# An antibody Fv against a helix-turn-helix-like domain

An arginine on a helix, met by acidic side chains from the antibody, was the landmark of this site on an HTH-like domain-containing protein from Alphaproteobacteria. Around it lay lysines, exposed nonpolar side chains and a short loop. All structures and binding effects described here were computed, not measured in a laboratory.

Target sequence: MAFEALVLGLRELHSEAPKGEKVTAIHLFGIRYSAELSTFTMSDLSKIAENAGLSPKYGTEIRKMVRLSRYVEEKIK

Starting Fv: VH: QVQLKQSGAELMKPGASVKISCKATGYTYILDLIEWVKQRPGHGLEWIGEILLIISDGNYNEKFKGKATLTADTSSNTAYMQLSSLTSEDSAVYYCARGYHDEDDPDTNIDMAFWGQGTSVTVSS VL: DIQLTQSPASLSASVGETVTITCRASGNIEDFLAWYQQKQGKSPQLLVYNANSLADGVPSRFSGSGSGTQYSLKINSLQPEDFGNYYCQHSFSDEKTFGGGTKLELK

In silico complex, binder last:
Amino acid sequence: MAFEALVLGLRELHSEAPKGEKVTAIHLFGIRYSAELSTFTMSDLSKIAENAGLSPKYGTEIRKMVRLSRYVEEKIK
Amino acid sequence: QVQLKQSGAELMKPGASVKISCKATGYTYILDLIEWVKQRPGHGLEWIGEILLIISDGNYNEKFKGKATLTADTSSNTAYMQLSSLTSEDSAVYYCARGYHDEDDPDTNIDMAFWGQGTSVTVSS
Amino acid sequence: DIQLTQSPASLSASVGETVTITCRASGNIEDFLAWYQQKQGKSPQLLVYNANSLADGVPSRFSGSGSGTQYSLKINSLQPEDFGNYYCQHSFSDEKTFGGGTKLELK
């Protein structure tokens, strides 16, 4: 999946999330796209967040969810 | 308020293993990481690794792979670090530390906001 | 991985002086940098996160600055309680790294 498609996916999930669930939407993004994200550096993850109009610090949360995805998956897509 | 309480000092023989605990109390986010840090007498701080409590999944400084093993008991909010094949180089104070996150503001992403009191490990020569 | 070079290793200063400690990264760490204070026999305490944000309860005489590979901690008008050790730390890669430390002593 191309870098630009990941940026748009993150932006959409975050923008549609209700208040109080904004970080949850980032977590869902990390789990949903974990296969594509697992090859990215911390710098790339920060740039995905930044280009989605979010803090580059969300790269840390994305990284945590890629780790978690080895143990969990989405129930509903 | 978040507090981290570590197990007490250990006096160990060379070649033995030791297991240090770090219990988190107060309100915590289950997706927070517990960081482990080594400080030898008269030396600086050295990152050992970190563990995600919810899944007992560790990430290690390459230098400490094979030396340190990080585990967690999610039900008791306790992280553990086991040090194996102890030598005099392992004599140090070991700290655990915990991050802080605001659910609605990821700019408040702090890796080591709260620190345990330290556990002294002394390996006899 | 990314290494941090902290300088000076040791610094003597008087109460009321202003001091600056620097931290150079071997690669761009994009402001994923923290500063810690450690007093003799105590645990480290967070001073600054995200390069320039003060942690809760830290006096405003402390400030962090820098970007990319060059970062600084400045302490204005030193107080007696400011003497001790200072460490920078980055979290921009899968491994976290501390600087070598700076011992700040009363002149």

The prefixes H: and L: mark the antibody's heavy and light chains, each numbered sequentially rather than by an antibody convention. Unprefixed residues, such as that arginine, R67, belong to the target. Each mutant was made from, and compared with, the template: the best design up to that point.

## H:L31I/H:P106M/H:D107F

In CDR-H1, H:L31 lay against M65 and hydrogen-bonded through its backbone to K64. In CDR-H3, H:P106 rested on Y58 and H:D107 bonded to S55. The mutant was predicted to bind far worse than the template, and could not be placed reliably on the target. Exchanging a rigid proline and a polar aspartate for larger nonpolar residues may have unsettled CDR-H3.

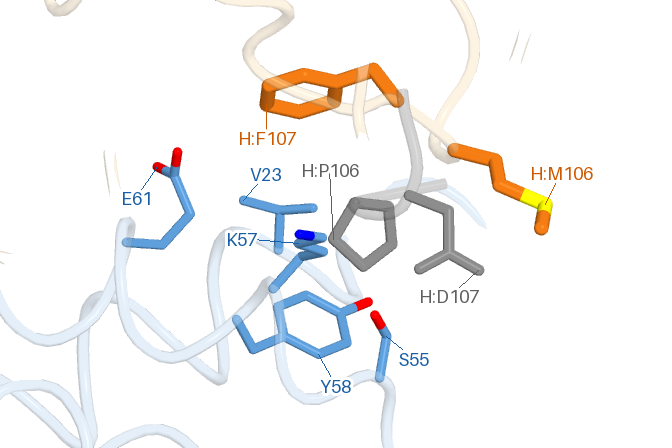
H:D107F and H:P106M overlaid on the template's pose near S55 and Y58, with old side chains gray, new ones orange and target residues blue. Dashes in these pictures mark polar contacts in a single prediction; only those that persist from model to model count as bonds in the text.

## H:L52F/L:E30L/L:S91D

H:L52 in CDR-H2 only grazed K64 and R67, L:E30 hydrogen-bonded to S43, and L:S91 had no stable partner. Predicted affinity rose, and the mutant became the template.

H:F52 packed against K64, R67 and L68, while L:D91 formed a salt bridge with K57. L:L30 gave up the S43 bond and only brushed S46 and P56. Lysine and arginine offer nonpolar stems as well as charged tips, so both the ring and the carboxylate plausibly helped.

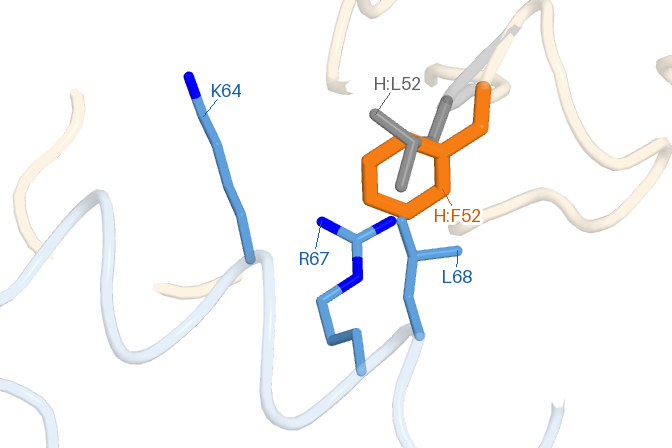
H:L52F beside K64, R67 and L68.

## H:I55W/L:N50D

H:I55 sat against L68 and Y71, and L:N50 in CDR-L2 hydrogen-bonded to K57. The modelled interface bound far worse, with no dependable pose. Tryptophan may have been too bulky for the isoleucine's place, although the added charge near K57 could also have contributed.

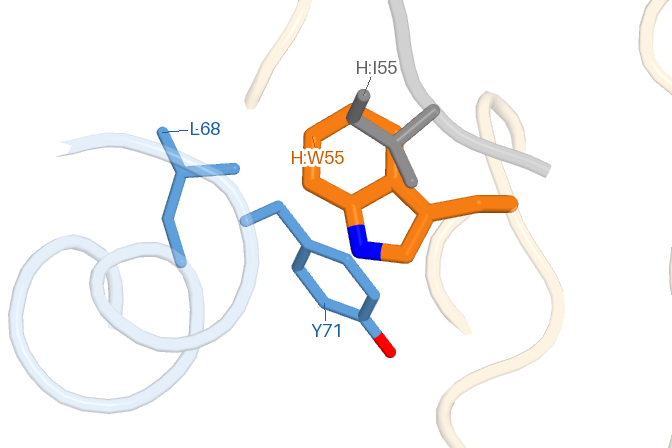
H:I55W beside L68 and Y71.

## H:I34V/L:F92Y

H:I34 made no lasting target contact, whereas L:F92 in CDR-L3 packed against M42 and S43. With these substitutions, predicted binding held about steady, and the template was kept. L:Y92 retained only the S43 contact, and its hydroxyl found no partner. H:V34 stayed clear of the target.

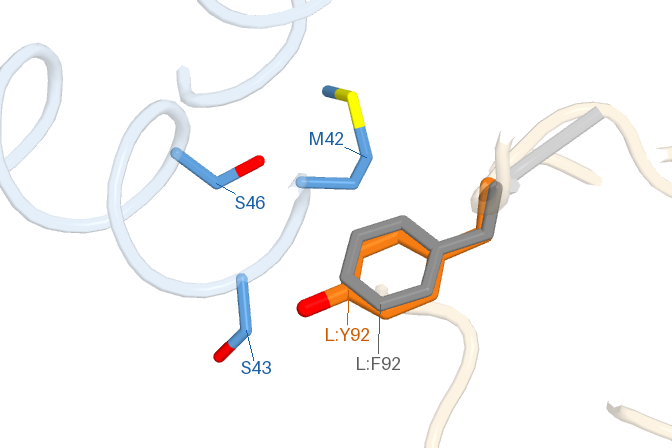
L:F92Y beside M42, S43 and S46.

## H:L31S/H:D104K/H:D111E

H:L31 now touched H27, K64, M65 and L68. H:D104 lay against K19 and G20 and bonded to the backbone from G20 to K22, while H:D111 just reached K64. The combination was computed to be roughly affinity-neutral and was not adopted.

H:K104 lost hold of the loop, but H:S31 hydrogen-bonded to E61, and the longer H:E111 formed a salt bridge with K64, albeit close to the like charge of E61. Gains and losses probably cancelled.

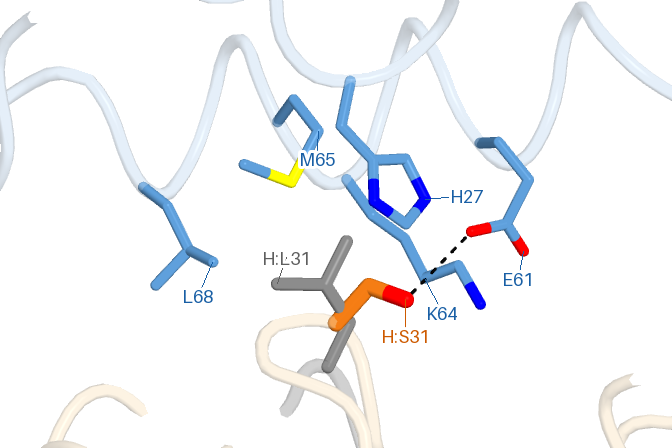
H:L31S among H27, E61, K64, M65 and L68.

## H:I34V/H:G99P

Neither H:I34 nor H:G99, at the base of CDR-H3, had a steady contact with the target. This form was predicted to grip more tightly and became the template.

The new residues made no steady contact either, but H:L33 gained packing on R67 and H:E103 on E21 and V23, while H:Y29 lost its contacts with H27 and E61. Proline restricts the backbone and may have steadied CDR-H3. H:I34V had already appeared in a neutral mutant, which hinted at the proline's role without isolating it.

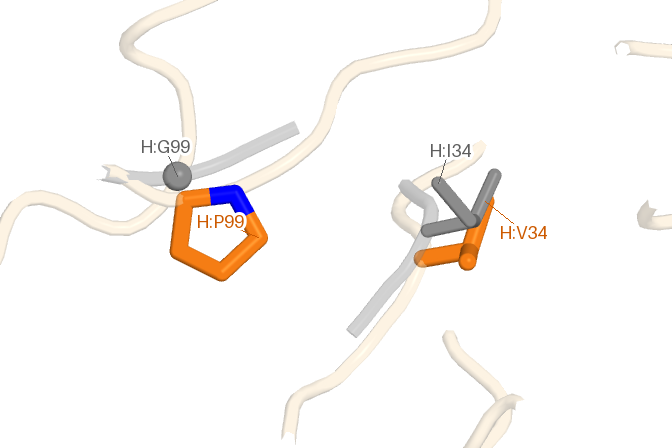
H:I34V and H:G99P, with no target residue close enough to be drawn.

## H:N109D/L:S93T

H:N109 hydrogen-bonded to E61, and L:S93 lightly touched M42. The prediction was worse than for the template. L:T93 remained as marginal as the serine, whereas H:D109 put a negative charge next to E61. Repulsion in place of a hydrogen bond was the likely cost: even this lysine-rich site had an acidic spot.

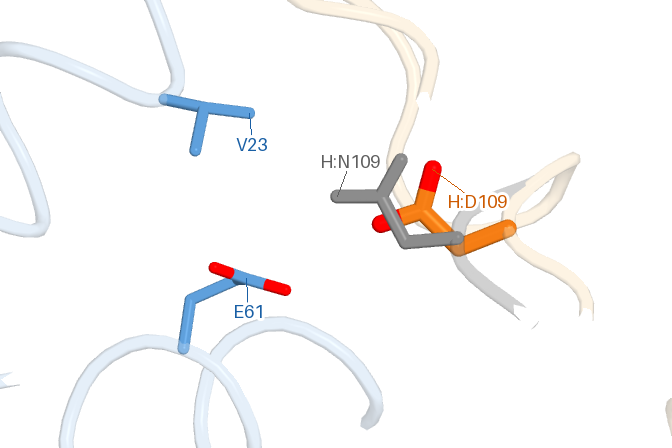
H:N109D near E61 and V23.

## L:F32T/L:N50Y/L:D94Q

L:F32 in CDR-L1 covered P56 and K57, L:N50 bonded to K57, and L:D94 formed a salt bridge with R63. Predicted affinity fell steeply.

L:T32 lost contact and neutral L:Q94 scarcely reached R63. L:Y50 packed on K57 and bonded to S55, but this apparently could not repay the loss of an aromatic surface and a charge pair.

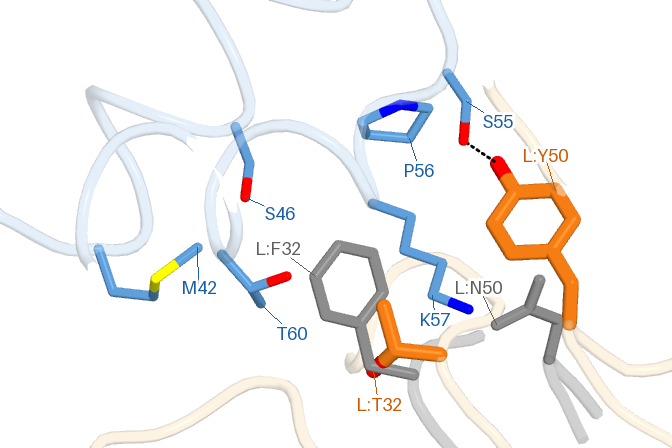
L:F32T and L:N50Y around S55, P56 and K57.

## H:D107K/L:F32Y

H:D107 hydrogen-bonded to S55, and L:F32 lay over P56 and K57. The modelled interface bound much as before, so the template stood.

L:Y32 packed against M42, K57 and T60 and bonded to S46 and the P56 backbone. Meanwhile H:K107 lost contact, and the bond from L:N50 to K57 disappeared. The tyrosine's gains may have offset these losses.

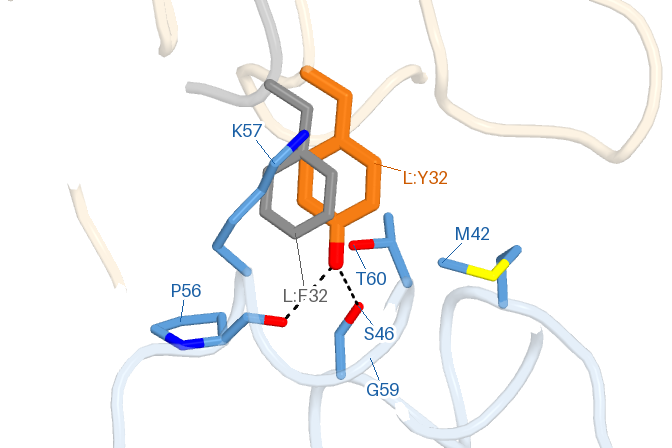
L:F32Y among M42, S46, P56, K57 and T60.

## H:D102R/L:F32V/L:N50L

H:D102 only skimmed V23, while L:F32 and L:N50 met K57 through packing and a hydrogen bond, respectively. With these substitutions, predicted binding weakened.

H:R102 remained peripheral. L:V32 and L:L50 both touched K57, but the valine missed P56 and the leucine could not hydrogen-bond. Although H:D111 gained a salt bridge to K57, the smaller cover and lost polar bond probably counted for more.

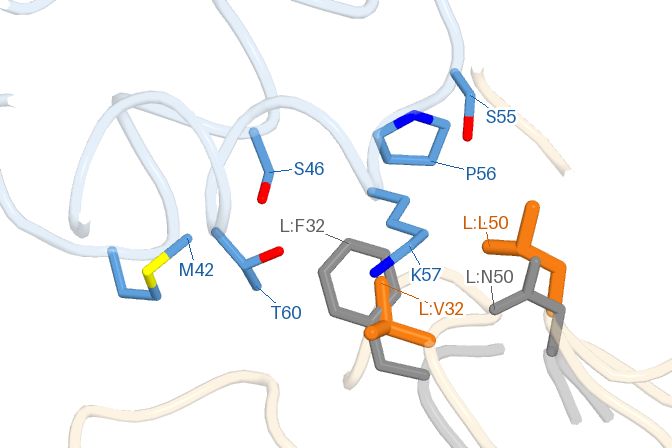
L:F32V and L:N50L around P56 and K57.

## H:D32P/L:N52D/L:F92Y

H:D32 and L:N52 had no stable target partners, and L:F92 by now packed only on S43. The combination was computed to enhance affinity and became the template.

This time L:Y92 lay against M42 and hydrogen-bonded to the S43 backbone. H:P32 and L:D52 made no steady contact, yet salt bridges appeared from H:D111 to K64 and from L:D94 to R67. Since L:F92Y had earlier been part of a neutral mutant, any benefit from it probably depended on its surroundings, perhaps on loops shaped by the prolines.

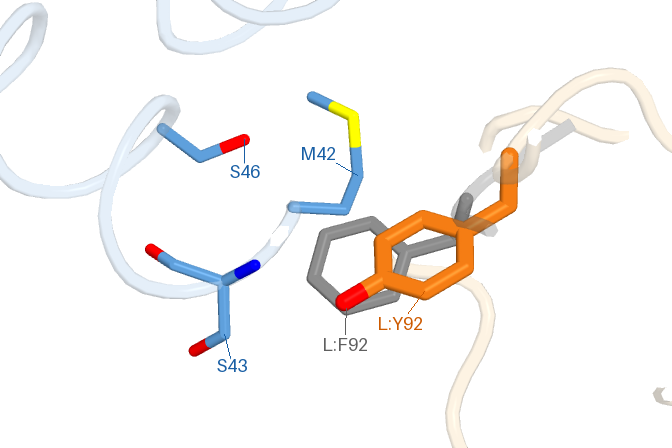
L:F92Y near M42, S43 and S46.

## H:D104T/H:D107A/H:N109G

In CDR-H3, H:D104 met K19 and the G20 backbone, H:D107 bonded to S55, and the H:N109 backbone bonded to K57. The mutant was predicted to be far worse, and no reliable pose emerged. Replacements of H:D104 and H:D107 had each been tolerated in other combinations. Losing both while introducing a flexible glycine may have left the loop poorly anchored.

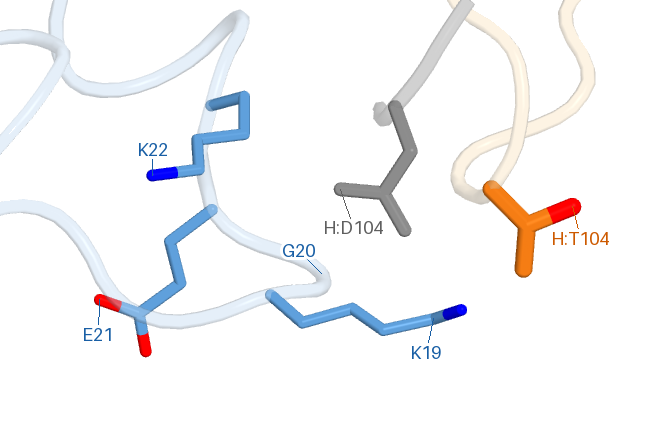
H:D104T overlaid on the template's pose beside K19, G20, E21 and K22.

## H:D111W/L:N50G

H:D111 was paired with K64, and L:N50 was bonded to K57. Computed affinity dropped sharply.

L:G50 still bonded to K57 through its backbone, but H:W111 found no steady contact, and L:D94 lost its salt bridges to R63 and R67. Glutamate had been tolerated at H:111, so removing the charge or adding bulk there may have shifted the wider interface.

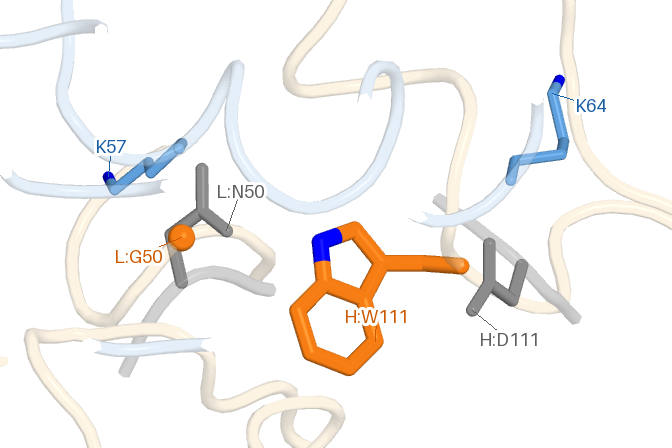
L:N50G and H:D111W with K57 and K64.

## H:D102W/L:F32E/L:N50E

H:D102 lay at the fringe of V23, L:F32 packed on K57 and T60, and L:N50 bonded to K57. The modelled interface bound far worse, and its geometry was too uncertain to read. Glutamates might seem natural partners for a lysine, but here they probably sacrificed packing and crowded negative charge together. The tryptophan's share was unknown.

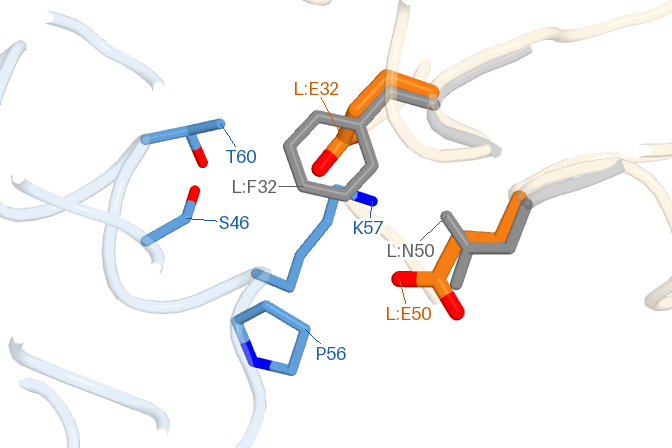
L:F32E and L:N50E overlaid on the template's pose near P56, K57 and T60.

## H:P106L/L:L30V/L:D94A

H:P106 rested on Y58, L:L30 grazed S46, and L:D94 formed salt bridges with R63 and R67. With these substitutions, predicted binding weakened greatly.

H:L106 spread across V23, Y58 and E61, and L:V30 touched P56. However, L:A94 could not pair with the arginines, and H:E103 lost contacts with V23 and the T24 backbone. Added nonpolar contact seemed a poor exchange for these anchors.

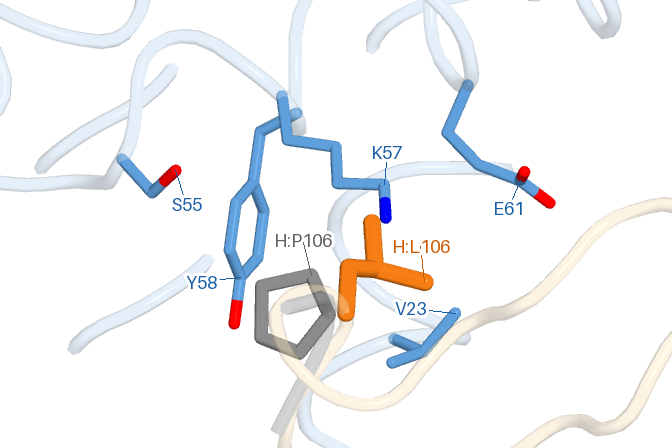
H:P106L near V23, Y58 and E61.

## H:Y29L/L:Y92F

H:Y29 only brushed H27 and E61, while L:Y92 packed on M42 and bonded to the S43 backbone. The pair was predicted to reduce affinity severely.

L:F92 kept the packing but lost the hydrogen bond, H:L29 had no steady contact, and L:D94 let go of R67. The hydroxyl may have helped position CDR-L3, but these changes did not fully explain so large a loss, and H:Y29L could have shared responsibility.

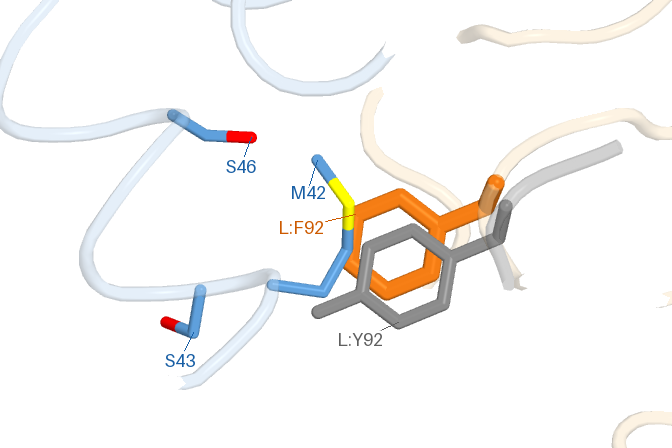
L:Y92F beside M42, S43 and S46.

## What the target asked of a binder

The best design carried H:D32P/H:I34V/H:L52F/H:G99P and L:E30L/L:N52D/L:S91D/L:F92Y. It had a confidently modelled interface and was predicted to bind far better than the starting Fv.

Final Fv: VH: QVQLKQSGAELMKPGASVKISCKATGYTYILPLVEWVKQRPGHGLEWIGEIFLIISDGNYNEKFKGKATLTADTSSNTAYMQLSSLTSEDSAVYYCARPYHDEDDPDTNIDMAFWGQGTSVTVSS VL: DIQLTQSPASLSASVGETVTITCRASGNILDFLAWYQQKQGKSPQLLVYNADSLADGVPSRFSGSGSGTQYSLKINSLQPEDFGNYYCQHDYSDEKTFGGGTKLELK

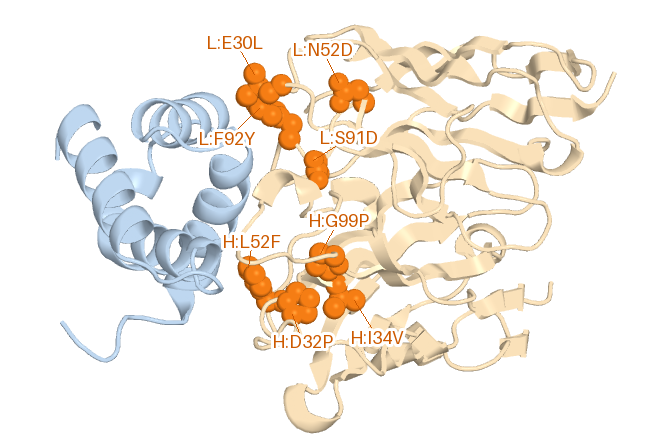
The final complex, with the target pale blue, the binder pale orange and the side chains that differ from the start as orange spheres.

Because substitutions came in groups, the preferences at single positions remained inferences. The predictions favored carboxylates facing the basic helix: H:E50 at R67, L:D94 at R63 and R67, and H:D111 at K64. Beside these they favored nonpolar packing, with H:F52 on K64 and L68 and a compact H:I55 on L68 and Y71.

On the light chain, the favored residues were an aromatic ring at L:32 over K57, asparagine at L:50 to hydrogen-bond with that lysine, and tyrosine at L:92 against M42 and S43. In CDR-H3, polar H:E103 and H:D104 held the stretch from K19 to T24, and H:P106 rested on Y58. Prolines at H:32 and H:99 accompanied predicted gains without steady target contacts of their own.

The predictions argued against mutants that put an acid at H:109 beside E61, tryptophan at H:55 or H:111, a small or charged residue at L:32, or a neutral one at L:94, and against stripping several polar side chains from CDR-H3 at once.